# Designing a minibinder for ribosomal protein bL9

The binder covers a broad surface of large ribosomal subunit protein bL9, where aromatic helix residues, exposed loops and several lysines and arginines lie. The effects described here derive from computed structures evaluated at the interface, and neither structures nor outcomes are measured.

Target sequence: MEVILLESIGKLGKLGDKVSVKGGFGRNYLVPQGKAVPATGDNVARFEERRAELEKAAADKLAAAQARAEQLNDLELSVVAKAGDEGKLFGSIGTRDIADAISGAGIAVEKSEVRLPAGVIRTIGEFDITVQLHPEVSAHLKLIVVAE

Starting binder sequence: GEIEYEQANATLEQLKRFLAEVKASGDYVIEEETEERVILRSKKYDIELIFEIDDEDDVIAQAYYDEDLDIHLGLDKNGNFMVFFINQ

Here is the predicted structure of the unmutated complex.
């Protein structure tokens, strides 16, 4: 299935790219979510009429992500949690908790932007956090989990 | 090739529905199933799925997969969690 991308999508392509994808991915994810349109003659024409508008919106999104990354890079944040004698948390710290901590420091971040490749945090310590702000922009910060 | 990483958020209900489909189809080996973590390994593809469940019942869905397998973790049009094959 050929589609025109209406936004930048990971390694698939950038705004305006015509790409070939499996029909299931196109029809069940890309098109329903407004991330692409089928590459028909009519949709190509409609995209070209909107190209300048879409390109401006994409540039604004990228610039905003870059500005947020500058605020987040090399940031250190502390979170207090209940822990046992060996540093095990009684609960856990997930992407929501981290997004809330960052937002509490004055930089708006959604939990969907928080990357935890090592999974949910269940101990005290220092953790490297990646925030994916845009397909092309990420930020790196340090989260310090201290015992109550 | 190399191993790629993907991450998505899910709800506990979405995970439970996905697990029911996995158990019915048999497409994955269930390597771990606890209240905090589920580990699945695809029988056909070089894909490992890890679902981490926090104490607020939020789920972090993770995939480690062969870079030759372009995949995406997300919701289908009906709101069901799915492993999509992208194929260019």
């Amino acid at each position: 299935m050929e589609v025109i991308l209406l936004e930048s999508i990971g390694k698939l392509g950038k705004l305006g790219d015509k790409v070939s994808v499996k029909g299931g991915f196109g029809r069940n994810y890309l098109v329903p979510q407004g991330k692409a349109v089928p590459a028909t003659g009519d949709n190509v024409a409609r995209f070209e009429e909107r190209r300048a508008e879409l390109e401006k919106a994409a540039a604004d999104k990228l610039a905003a992500a870059q500005a947020r990354a500058e605020q987040l890079n090399d940031l250190e944040l502390s979170v207090v949690a209940k822990a046992g004698d060996e540093g095990k948390l009684f609960g856990s710290i997930g992407t929501r908790d981290i997004a809330d901590a960052i937002s509490g420091a004055g930089i708006a971040v959604e939990k969907s932007e928080v990357r935890l490749p090592a999974g949910v945090i269940r101990t005290i310590g220092e953790f490297d956090i990646t925030v994916q702000l845009h397909p092309e922009v990420s930020a790196h910060l340090k989260l310090i989990v201290v015992a109550e | 090739g190399e191993i790629e990483y993907e991450q998505a958020n899910a709800t506990l209900e979405q995970l439970k529905r996905f697990l029911a489909e996995v158990k019915a189809s048999g497409d994955y080996v269930i390597e771990e199933e606890t209240e905090e973590r589920v580990i699945l390994r695809s029988k056909k593809y070089d894909i490992e799925l890890i679902f981490e469940i926090d104490d607020e019942d939020d789920v972090i869905a993770q995939a480690y997969y062969d870079e030759d397998l372009d995949i995406h973790l997300g919701l289908d049009k009906n709101g069901n969690f799915m492993v999509f094959f992208i194929n260019q």

Each trial swaps one or two binder residues and is compared with the reference, the best design so far.

## The aromatic helix and the R122 loop

Trial 1. What does H72I do in the binder's sixth strand?

Result: The swap is predicted to be tolerated, and the reference stays. Histidine packs against target F25 and Y29 and hydrogen-bonds to Y29. Isoleucine keeps only the packing, suggesting that this hydrogen bond is dispensable.

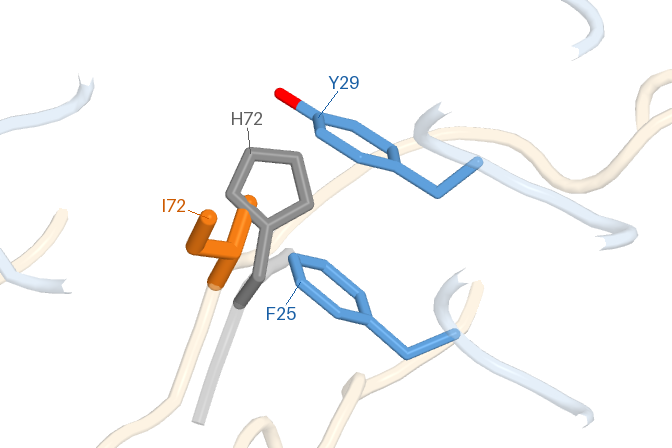
H72I beside target F25 and Y29, with the old side chain gray, the new one orange and target residues blue. Dashes in these pictures mark polar contacts in a single prediction; the description keeps to bonds found in a majority of the models.

Trial 2. How does E52K + F84L, in strands 4 and 7, fare?

Result: It is predicted to bind far worse and is dropped. Binder E52 forms a salt bridge with target R122, while F84 rests on target F25, N28 and Y29. The variant has no reliably modelled placement. Lysine may repel R122 and leucine may cover the helix poorly, but their effects cannot be separated.

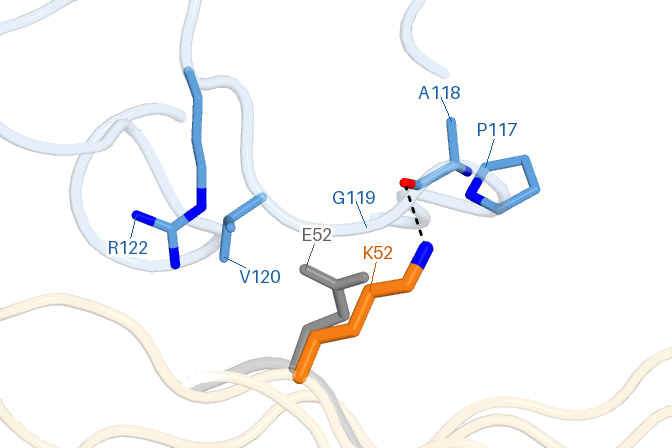
E52K with target P117 through V120 and R122.

Trial 3. What follows from I86K, in the binder's terminal loop?

Result: Predicted binding is about unchanged, so I86 stays. Both residues make a backbone-to-backbone hydrogen bond with target K22 and lean on F25. Lysine's long hydrocarbon stem can plausibly stand in for isoleucine.

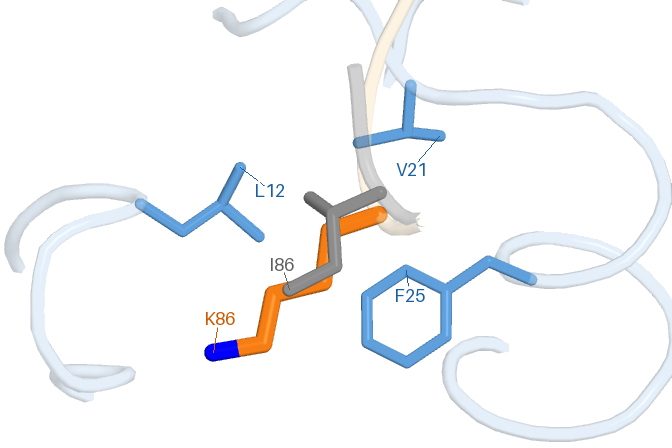
I86K near target L12, V21 and F25.

Trial 4. How does E52D + L75F, in strands 4 and 6, compare?

Result: The pair is predicted to be tolerated but is not adopted. The shorter acid at 52 loses the salt bridge to target R122 and hydrogen-bonds to the V120 backbone instead, so that bridge appears replaceable. Either residue at binder position 75 only grazes the target.

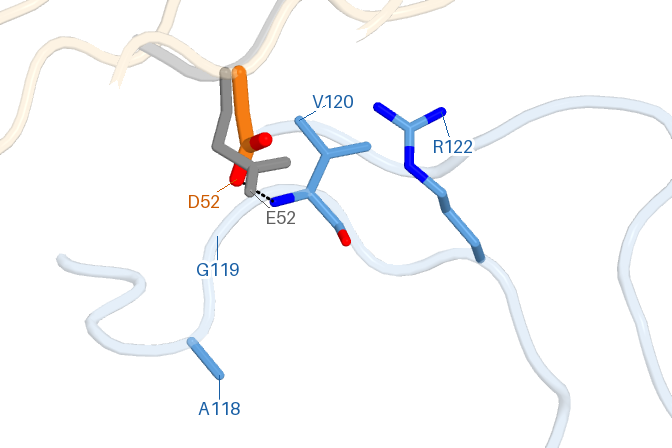
E52D alongside target A118, G119, V120 and R122.

Trial 5. What happens with H72F + N78D, in strand 6 and the following loop?

Result: The pair is predicted to improve binding and becomes the reference. F72 packs against target F25 and Y29 without histidine's hydrogen bond, and position 78 makes no lasting contact before or after. A nonpolar ring may suit these aromatic neighbours, although neither swap is tested alone.

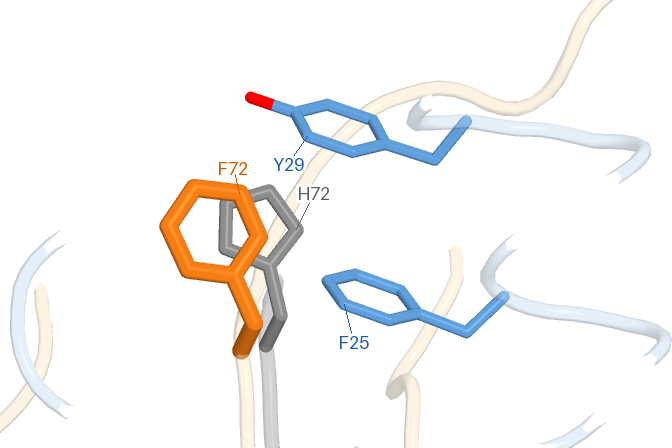
H72F next to target F25 and Y29.

Trial 6. What is the effect of F85L in strand 7?

Result: It underperforms in silico, so F85 remains. Both side chains merely brush target K22 and F25, which leaves the outcome unexplained by local contacts. Elsewhere, binder Y65 loses a hydrogen bond to target K11, perhaps reflecting a shift in fit.

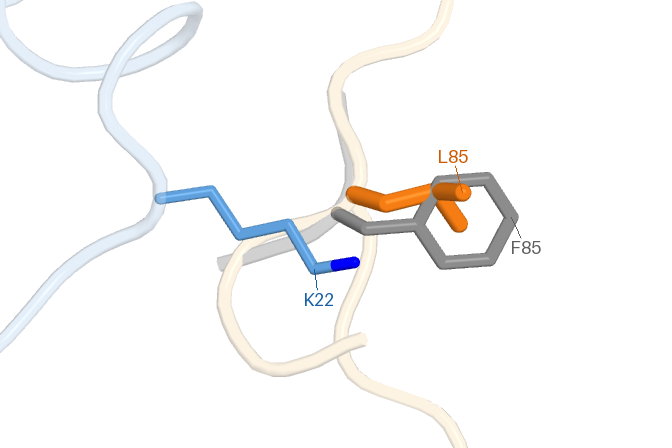
F85L near target K22.

## The backbone around L116

Trial 7. How does the binder respond to Y5F in its first strand?

Result: This swap is predicted to impair binding and is rejected. Tyrosine hydrogen-bonds to the backbone of target L116 and packs on P117. Phenylalanine retains the packing but lacks the hydroxyl, and binder Q62 also loses its bond to the P117 backbone. The hydroxyl may help organize this polar edge.

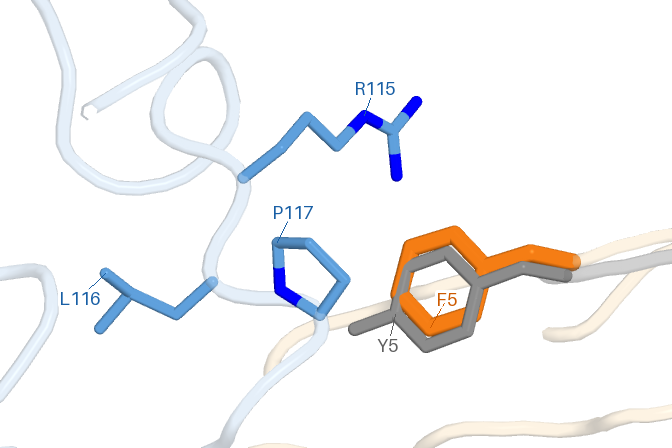
Y5F with target R115, L116 and P117.

Trial 8. What about Y5H + D76L, in strands 1 and 6?

Result: The variant is expected to be a weaker binder and is set aside. The shorter histidine touches target P117 but misses the L116 hydrogen bond. L76 packs against target N28, which aspartate only skims, while binder K77 loses its backbone bond to N28. Either swap could contribute.

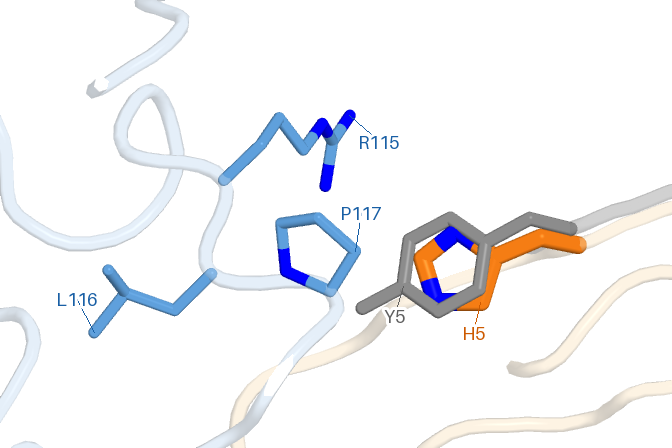
Y5H facing target R115, L116 and P117.

## The S92 region and the end of the aromatic helix

Trial 9. Where does D55Y + K77R, in strand 4 and a loop, lead?

Result: The pair is predicted to be damaging, and the reference holds. Binder D55 packs on target G91 and S92 and hydrogen-bonds to S92, whereas bulky tyrosine makes only glancing contact. R77 loses lysine's backbone bond to target N28 and its packing on N28 and P32. Both sites loosen, so neither alone can be blamed.

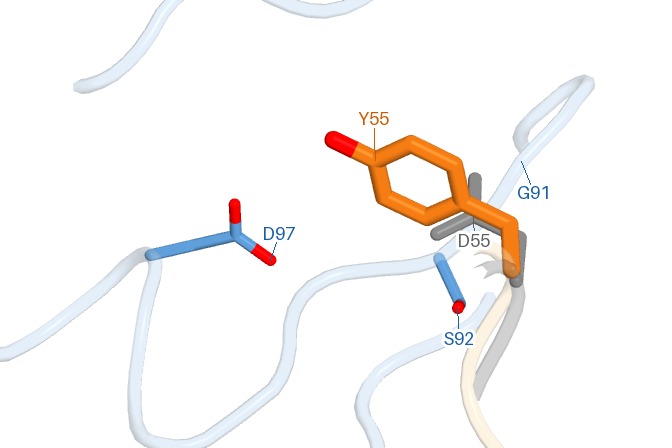
D55Y near target G91, S92 and D97.

Trial 10. How do the loop swaps K77H + N87Y perform?

Result: Together they are predicted to bind worse and are discarded. H77 keeps the backbone bond to target N28 and the contact with P32, but no longer packs on N28. Y87 settles against target L12, whereas asparagine only grazes K22. These modest changes offer no clear explanation.

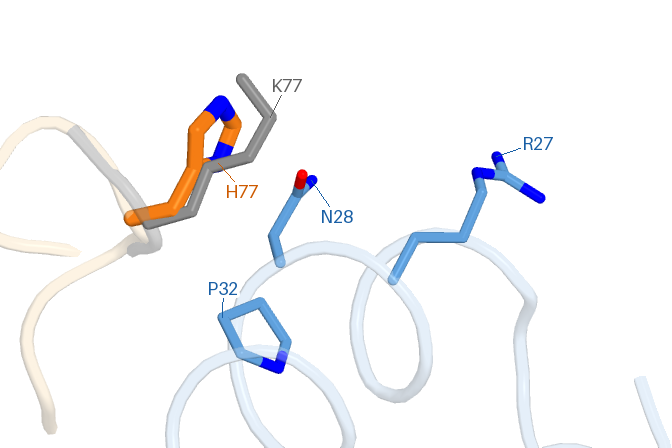
K77H beside target R27, N28 and P32.

Trial 11. What does D54Q do in strand 4?

Result: It is predicted to be advantageous and joins H72F + N78D in the reference. Binder D54 packs on target V120 but sits near the like-charged D97. Neutral glutamine removes that pairing and hydrogen-bonds to target S92, and either change could explain the gain. Nearby, binder E36 loses its salt bridge to target R122, and binder R37 now lies close to that arginine.

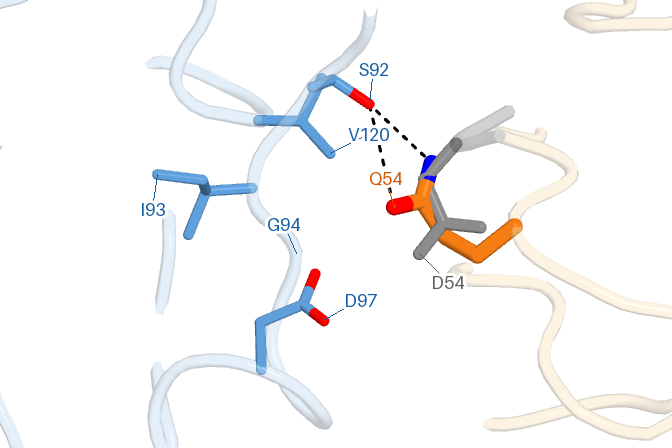
D54Q among target S92, I93, G94, D97 and V120.

## The basic side chains and neighbouring backbone

Trial 12. What comes of R37D in strand 3?

Result: The swap is predicted to impair binding, so R37 stays. Aspartate replaces a like-charge pairing with a salt bridge to target R122, so the contacts do not explain the outcome. One possibility is that aspartate, which is generally unfavorable in strands, unsettles the binder's sheet.

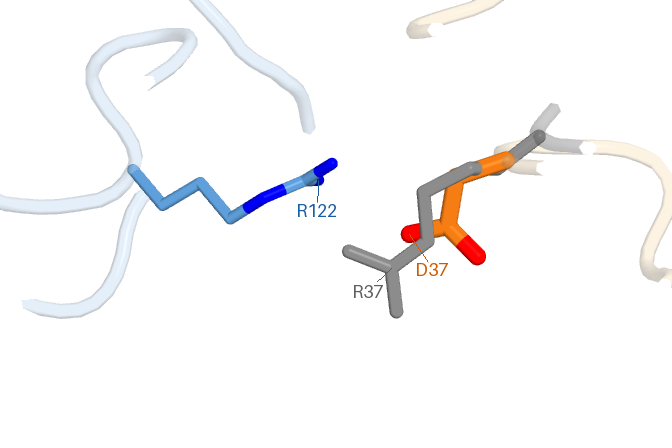
R37D opposite target R122.

Trial 13. How does Q54V + D57V, in strand 4 and the next loop, fare?

Result: It is expected to be a much weaker binder and is dropped. In the reference, Q54 hydrogen-bonds to target S92, while D57 forms a salt bridge with R96 and a backbone hydrogen bond to K111. The variant yields no dependable bound arrangement. Valine can replace neither polar side-chain interaction, though the share of each swap is unknown.

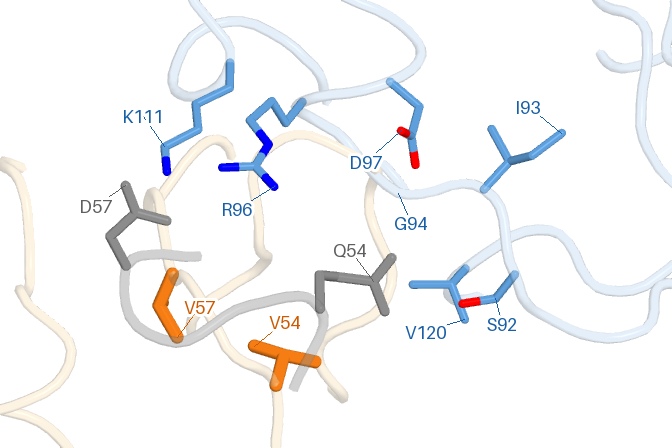
Q54V + D57V laid onto the reference pose, near target S92, R96, D97 and K111.

Trial 14. What happens with I71V + D76N, both in strand 6?

Result: The pair underperforms in silico and is not kept. Binder I71 makes a backbone hydrogen bond to target K11 that V71 does not hold, and binder E6 and Y65 also lose their links to K11. Position 76 only skims target N28 either way, but K77's backbone bond to N28 disappears. These scattered losses suggest a shift that cannot be assigned to one swap.

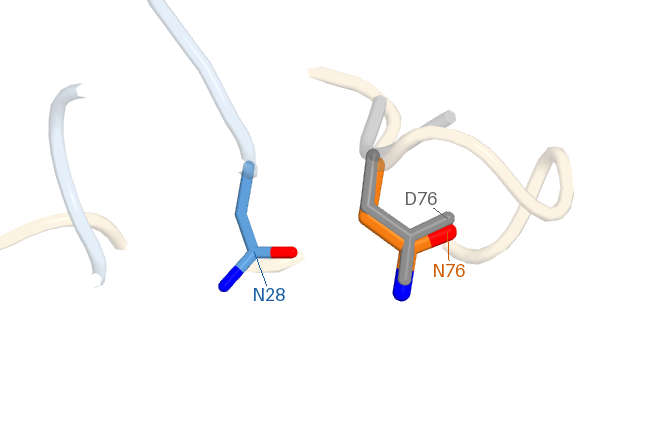
D76N beside target N28.

Trial 15. What is the outcome of Y5M + D55L, in strands 1 and 4?

Result: The variant is predicted to bind far worse and is rejected. In the reference, Y5 lies along target R115, L116 and P117 and hydrogen-bonds to the L116 backbone, while D55 now forms a salt bridge with target R96. The variant's placement is too uncertain to read contacts from. Neither replacement can supply those polar interactions, and either or both may matter.

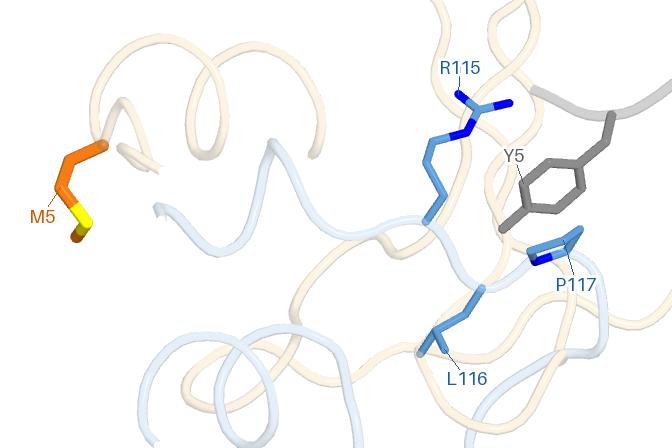
Y5M laid onto the reference pose, with target R115, L116 and P117.

Trial 16. How does Q62L in strand 5 compare?

Result: It is predicted to be tolerated, and the reference is unchanged. Glutamine hydrogen-bonds to the backbone of target L116, whereas leucine only brushes L116 and G119. Binder Y5 also loses its bond to L116, so that bond alone probably does not explain the preference for tyrosine.

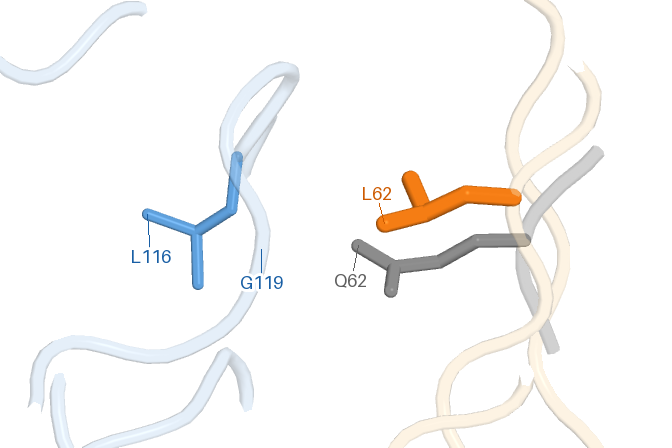
Q62L near target L116 and G119.

## What this target wants from a binder

The best design carries D54Q + H72F + N78D. It is predicted to bind far better than the starting design, with a confidently modelled interface.

Final binder sequence: GEIEYEQANATLEQLKRFLAEVKASGDYVIEEETEERVILRSKKYDIELIFEIQDEDDVIAQAYYDEDLDIFLGLDKDGNFMVFFINQ

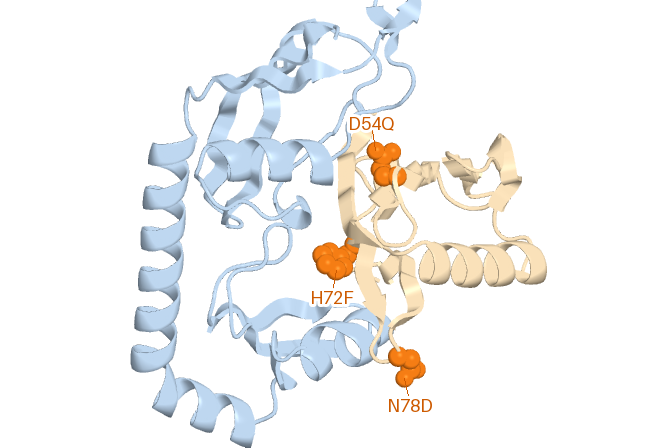
The whole final complex, with the target pale blue, the binder pale orange and side chains that differ from the start as orange spheres.

The predictions favor nonpolar cover for target F25 and Y29, supplied by binder F72 and F84. Binder positions 77 and 86 add backbone bonds to target N28 and K22. Lysine fares best among the variants tried at 77, while 86 accepts isoleucine or lysine.

Along target V114 to P117, the modelled interface uses binder Y5, Q7, Q62 and Y64 to hydrogen-bond to exposed backbone. Tyrosine is preferred at 5, whereas 62 tolerates leucine. Near target S92 and D97, neutral, polar Q54 is favored over aspartate. Binder D55, D57 and D58 provide acidic partners for target R96, with D58 also reaching K111.

The predictions argue against hydrophobic replacements in this polar cluster and against lysine at 52, although that evidence comes from paired swaps. They also favor keeping binder F85 and R37, a reminder that a sparse contact or a like-charge neighbour does not by itself justify a swap.